A phenylalanine, set on a strand beside a histidine, is the landmark of this site on a DUF1349 domain-containing protein from Streptomyces. The binder is a 76-residue minibinder. All structures and binding outcomes here are computed, not measured.

Target sequence: MHEIHSVFEPLAGRSVWDVQVPGFVDRDEAVPRFMPLAATVYLALGEGYFRLDSVGNYGQLAMSLVTETEPPPALQGEDEEFTLASCGDSFFADSYSEYRITRIRYALNNESVPGGGTVRCAEFEFENRFVVFADPMYHFGIRLQGVGAYDRWVKDSRDESAAFGPTREGIWVPAKTT

Starting binder: MNRDELLEISQESIKQAKIAVKDAKANPSEKNLDYAEMAHFELKVLYKIAKKIPDEELDEAADELKKLIDALKPLL

The two are predicted to dock like this:
Amino acid sequence: MHEIHSVFEPLAGRSVWDVQVPGFVDRDEAVPRFMPLAATVYLALGEGYFRLDSVGNYGQLAMSLVTETEPPPALQGEDEEFTLASCGDSFFADSYSEYRITRIRYALNNESVPGGGTVRCAEFEFENRFVVFADPMYHFGIRLQGVGAYDRWVKDSRDESAAFGPTREGIWVPAKTT
Amino acid sequence: MNRDELLEISQESIKQAKIAVKDAKANPSEKNLDYAEMAHFELKVLYKIAKKIPDEELDEAADELKKLIDALKPLL
Repeated sequence: MHEIHSVFEPLAGRSVWDVQVPGFVDRDEAVPRFMPLAATVYLALGEGYFRLDSVGNYGQLAMSLVTETEPPPALQGEDEEFTLASCGDSFFADSYSEYRITRIRYALNNESVPGGGTVRCAEFEFENRFVVFADPMYHFGIRLQGVGAYDRWVKDSRDESAAFGPTREGIWVPAKTT
Repeated sequence: MNRDELLEISQESIKQAKIAVKDAKANPSEKNLDYAEMAHFELKVLYKIAKKIPDEELDEAADELKKLIDALKPLL
């Protein structure tokens, strides 16, 4: 039973055009600076977003399809300038293109609730072999990396097995077009 | 965010930021430095919000947040 796959199935046949990170513009300094708050990350779709959240004290990635972005809780109702930073240029060769997801690899540990939509981390592979790896960093947000990072994470994850149980991997591939 | 939620988040963030400082000082790996940098961003937001609310416990948390913000900055 691949319980987490119901979360991924709505992505079949859909394209991602950007990776967007919420944050705020800090204007208390002489030069305004963007300050990312990567507890949430969005994969921008043609319509709507695939939302990734870092949840739990033990680093779980919660995933959901949403129609719109929202400010992080810390910025809701504040005068601070909420914005979304585009990070697509770090992962895709052409920020004006869209890429279908071709595979999602994910890891589970004993704290993961795949029937409830959480995994320890996930790698999204796209057309032209572009990759976004999302690793919730146990409190302060989601670390985003590219090609090779999932495999390095799996190799290193043996260090956390004593605390969180053995890592179990899974793969989702979108259904074939007929 | 209400006062009780802010205090709870701030206290947990203080706990985790102390670990981030210790780990980055002991082993400045890419992973530990990334974690420390992410902690630095979150603590700055929490500090700004906590300072807006007149509350004795939030003032104590804000003082600790400031100490950790200052401790994280030179590691980054």

That phenylalanine, the target's F140, meets both the first and second helices of the starting binder. Each mutant is made from the incumbent, the best design so far, and compared with it. Changes always refer to binder residues.

Problem: Is the E30R mutant predicted to be a poorer binder than the incumbent?

Solution: Yes, poorer in the prediction. The binder's E30, on helix 2, forms a salt bridge with the target's R143. Arginine would put like charges together, which probably explains the loss, although the mutant cannot be placed reliably on the target.

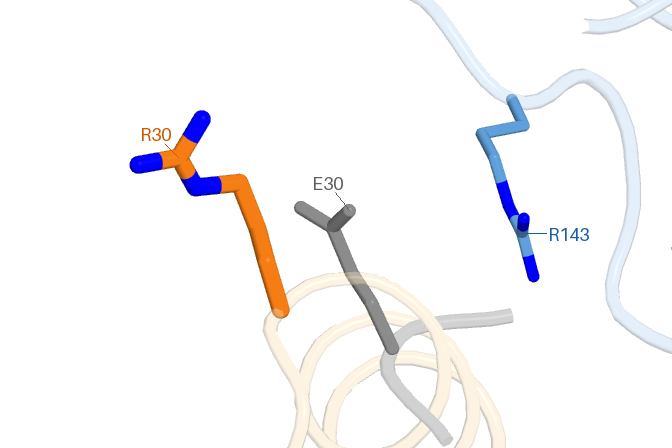
E30R beside the target's R143, with the old side chain gray, the new one orange and target residues blue. The close-ups each come from a single predicted structure, whose polar contacts are dashed; the text goes by what most predictions agree on, which may be fewer bonds.

Problem: Do Y35F and K48R together weaken or strengthen the modelled grip?

Solution: They weaken it. On helix 2, Y35 rests against the target's M137 and F140, while K48 pairs with its D26, D28 and E80. Both changes are conservative, keeping the ring and the charge, and without a trustworthy model of the complex the cause stays unclear.

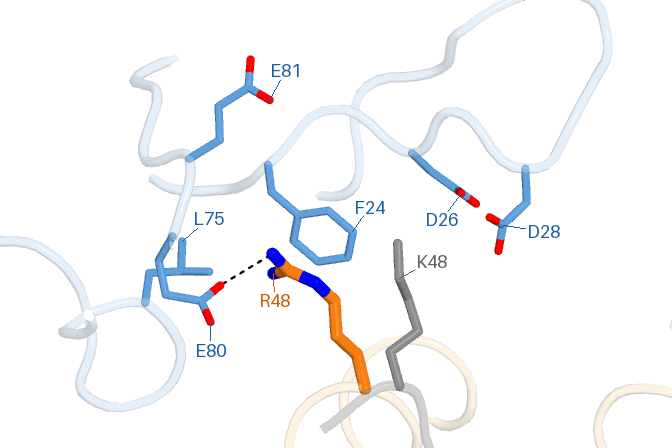
K48R among the target's D26, D28 and E80.

Problem: What would you expect from F41L, E42L and K52V?

Solution: Expect weaker binding. Along helix 2, F41 contacts the target's M35 and P36, E42 touches its F140, and K52 pairs with its E78. Valine cannot keep that salt bridge, but the new contacts are uncertain and no single change can be blamed.

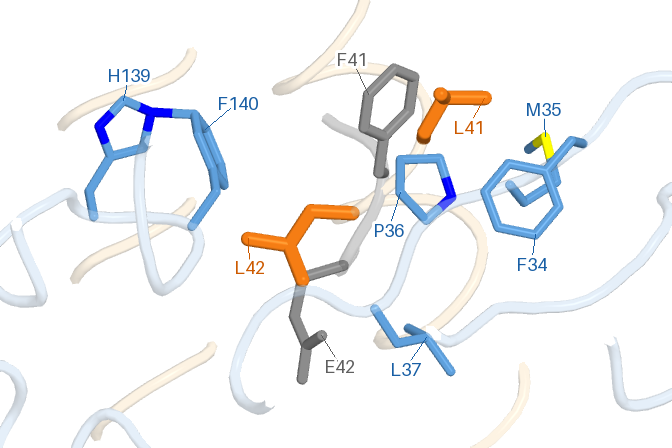
F41L and E42L near the target's M35, P36 and F140.

Problem: Is predicted binding lost with A39V, K48R and K52Y?

Solution: Yes, it declines. A39, on helix 2, lies against the target's F140, and both lysines pair with acidic target residues. Valine may crowd the ring, and tyrosine gives up a charge. Neither explanation is certain, since no dependable bound structure emerges.

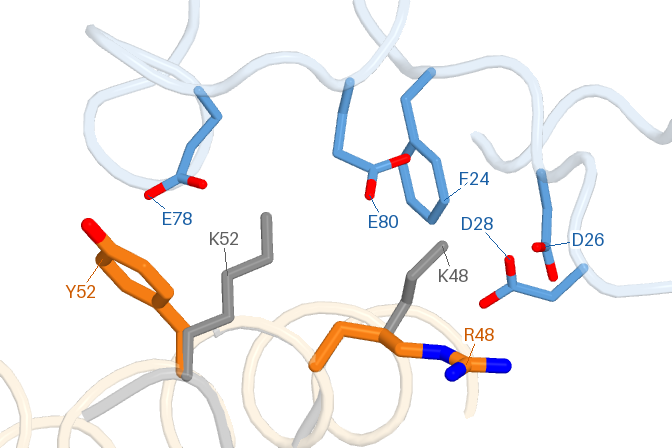
K48R and K52Y overlaid on the incumbent's pose, near the target's D26, D28, E78 and E80.

Problem: Does the A20D mutant show enhanced predicted affinity?

Solution: No, diminished. A20, on helix 1, has no steady contact with the target, and the mutant's placement is unresolved. The position lies near the target's F140, however, where a charge may be costly to bury.

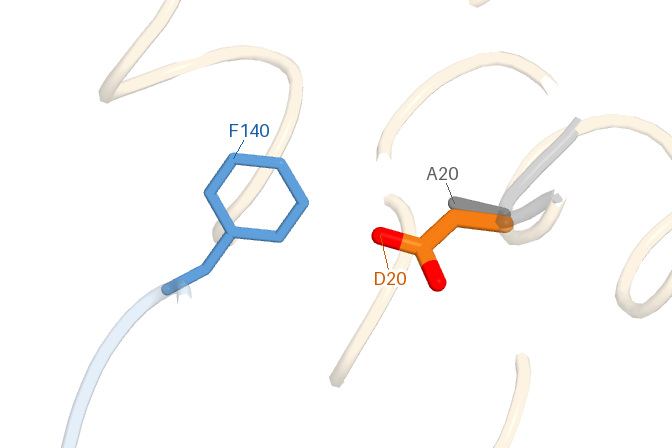
A20D overlaid on the incumbent's pose, near the target's F140.

Problem: Which label fits I9E: beneficial, detrimental or neutral?

Solution: Beneficial, as computed. I9, on helix 1, makes no lasting target contact, whereas glutamate forms a hydrogen bond with the target's H139. Giving that histidine a polar partner plausibly accounts for the gain. This mutant becomes the incumbent.

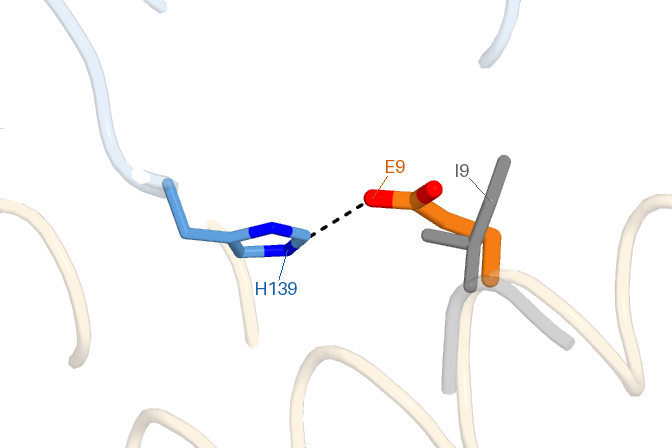
I9E beside the target's H139.

Problem: Is the A17W mutant expected to bind more poorly than the incumbent?

Solution: Yes, far more poorly. A17, on helix 1, only grazes the target's F140. The mutant has no convincing bound arrangement, and tryptophan is probably too large for the space.

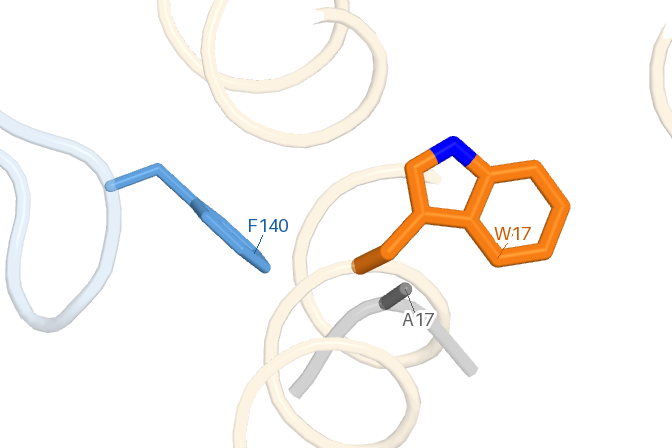
A17W overlaid on the incumbent's pose, beside the target's F140.

Problem: Do E9F and K44R loosen or tighten the predicted grip?

Solution: They loosen it greatly. Phenylalanine cannot make the hydrogen bond from E9 to the target's H139. On helix 2, K44 pairs with the target's D26, touches its M35 and sits near its positive R33, where a bulkier arginine might be unwelcome. The new contacts cannot be established, and either change could be responsible.

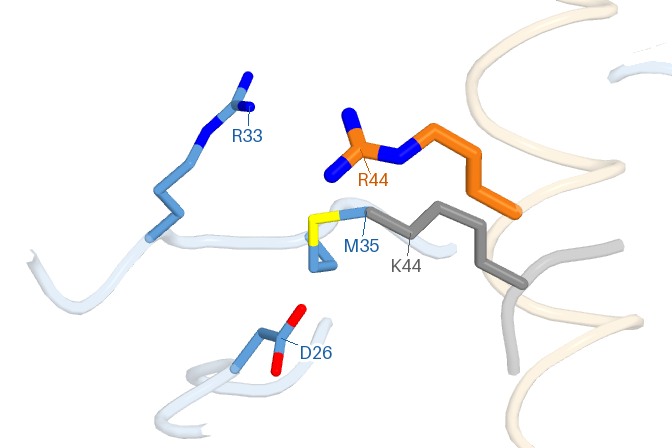
K44R near the target's D26, R33 and M35.

Problem: What would you expect if V45A were applied?

Solution: Expect stronger binding, probably. Like valine, alanine at this helix 2 position contacts the target's F24 and L37. Elsewhere, the binder's L43 gains contact with target F140, its K48 trades target D26 and D28 for E81, and its K52 loses a salt bridge with target E80. The smaller side chain may let the helix settle more comfortably. V45A is carried forward.

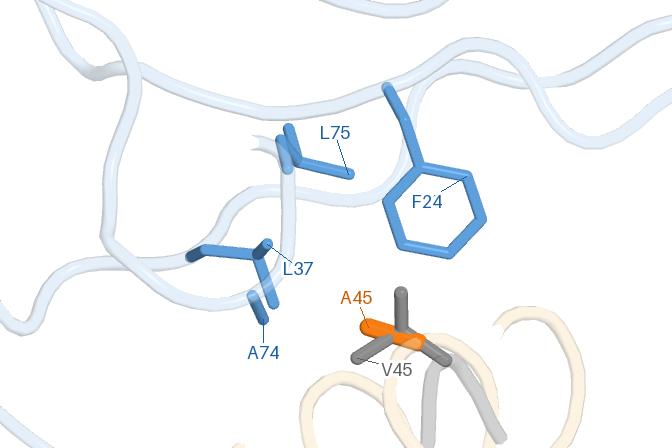
V45A among the target's F24, L37, A74 and L75.

Problem: Is modelled binding lost with A20V, M38F and F41N?

Solution: No, it is gained. On helix 1, V20 now reaches the target's Y138 and F140, a nonpolar side chain against aromatic rings. On helix 2, F38 keeps methionine's contacts with target residues F140 through R143, adding A38 and dropping M137. The binder's N41 still touches target M35, and its amide hydrogen-bonds to the backbone of P36. This mutant alone cannot divide the credit, and all three changes join the incumbent.

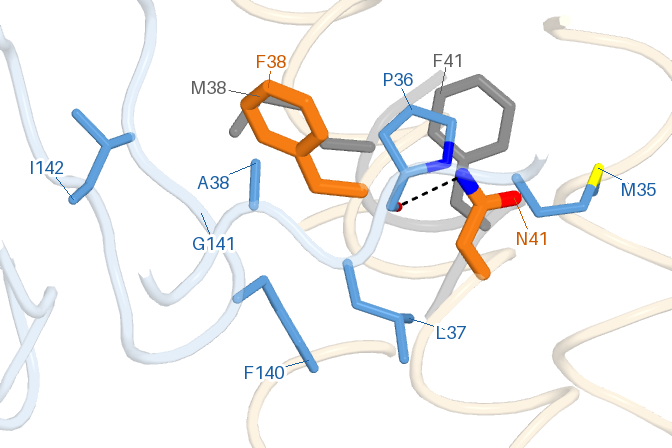
M38F and F41N near the target's M35, P36, A38 and F140.

Problem: Does F38M enhance predicted affinity over the incumbent?

Solution: No, it is comparable. Methionine keeps the contacts with the target's A38, G141, I142 and R143, though not F140. Either large nonpolar residue seems to serve, so the preceding gain more likely comes from A20V, F41N or both. The incumbent keeps F38.

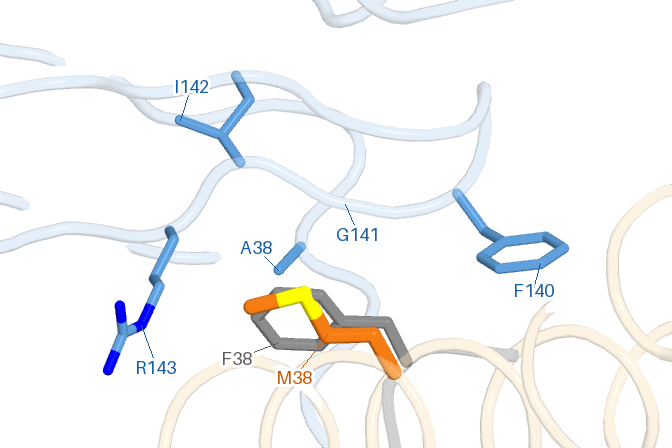
F38M among the target's A38, F140, G141, I142 and R143.

Problem: Is K31Y beneficial, detrimental or neutral?

Solution: Neutral, by prediction. K31, on helix 2, leans on the target's R143, and tyrosine reaches M137 as well. Among other shifts, the binder's E30 gains a salt bridge with target R143, while its I19 and V20 lose target Y138. Gains and losses may cancel, and K31 stays.

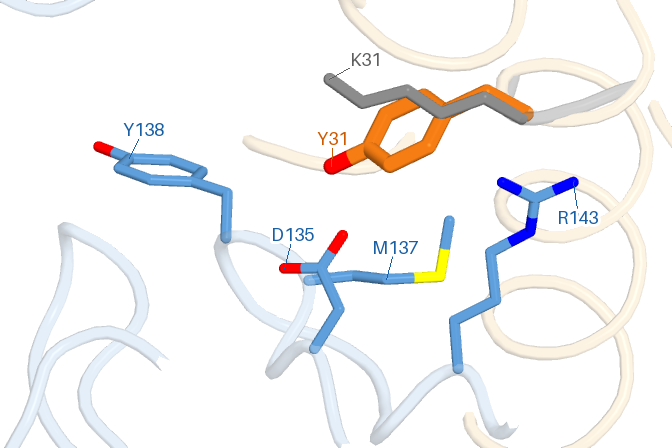
K31Y near the target's M137, Y138 and R143.

Problem: Is the mutant with Y35G and I49A predicted to be a poorer binder?

Solution: No, a better one. On helix 2, Y35 lies against the target's M137 and R143, and I49 against its A74. Their replacements only brush M137 and A74. Meanwhile, the binder's Q16 gains a hydrogen bond to target H139, and its K31 meets M137, though close to the target's like-charged R120. Less bulk may improve the seating, but the contacts do not fully explain the gain. Both changes are kept.

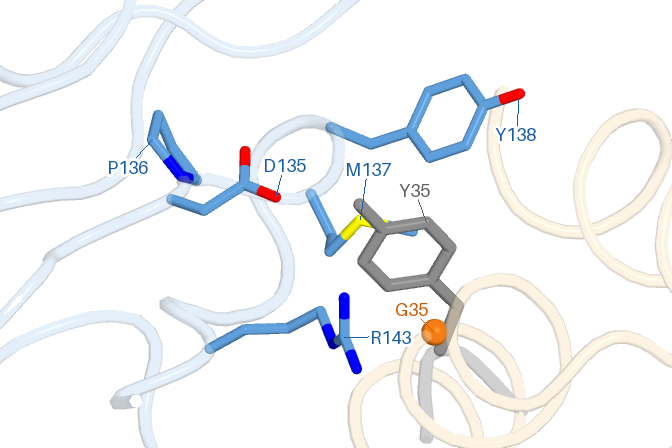
Y35G near the target's M137, Y138 and R143.

Problem: Does A45W weaken or strengthen the computed grip?

Solution: It weakens it. Alanine contacts the target's F24 and L37. Tryptophan keeps F24, loses L37 and reaches the target's A74, L75 and E80, with a hydrogen bond to the A74 backbone. However, the binder's E42 loses target L37 and its K44 loses target F24. As the valine comparison also suggests, bulk here may hold the helix away.

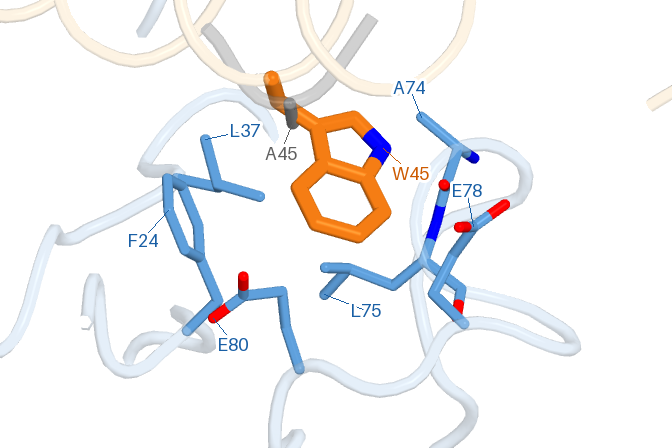
A45W among the target's F24, L37, A74, L75 and E80.

Problem: What would you expect from V20R?

Solution: Expect much weaker binding. V20 nestles against the target's Y138 and F140, while the arginine mutant cannot be positioned with confidence. A long, charged side chain probably suits this snug aromatic patch poorly, in keeping with the loss from aspartate.

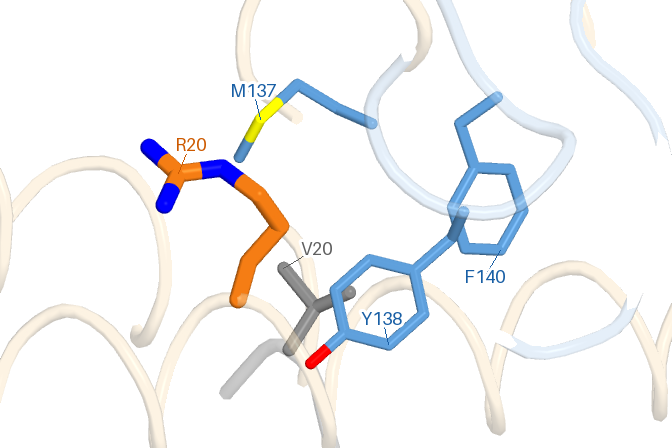
V20R overlaid on the incumbent's pose, near the target's M137, Y138 and F140.

The best design is therefore the incumbent carrying I9E, A20V, Y35G, M38F, F41N, V45A and I49A. It is predicted to bind far better than the start, with a confidently modelled interface.

Final binder: MNRDELLEESQESIKQAKIVVKDAKANPSEKNLDGAEFAHNELKALYKAAKKIPDEELDEAADELKKLIDALKPLL

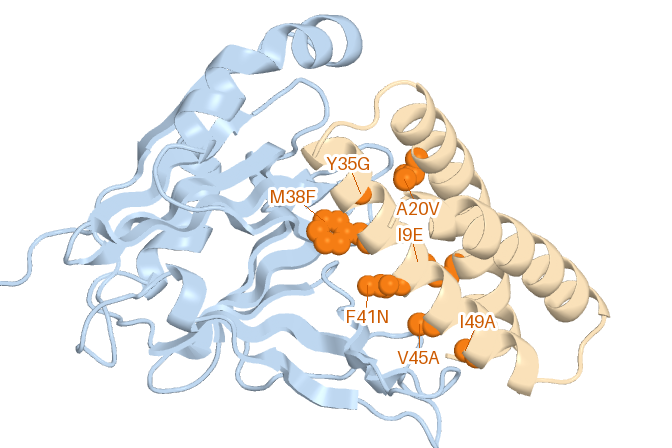
The final complex, with the target pale blue, the binder pale orange and side chains that differ from the start as orange spheres.

The predictions favor a binder that surrounds the target's F140 with compact nonpolar side chains at positions 17, 20 and 39, plus phenylalanine or methionine at 38. They favor polar partners for the target's H139, supplied by S13 and Q16. Glutamate at binder position 9 also helps, although its hydrogen bond is not seen in the final model.

Along helix 2, alanine is preferred at 45, facing the target's F24 and L37. Asparagine at 41 and small residues at 35 and 49 are supported only in combination with other changes. The favored design also matches charges, with D34 facing the target's R143, and K44, K48 and K52 facing its acidic D26, D28, D79 and E80. The predictions discourage charge at binder position 20, arginine at 30, and bulk at 17 or 45.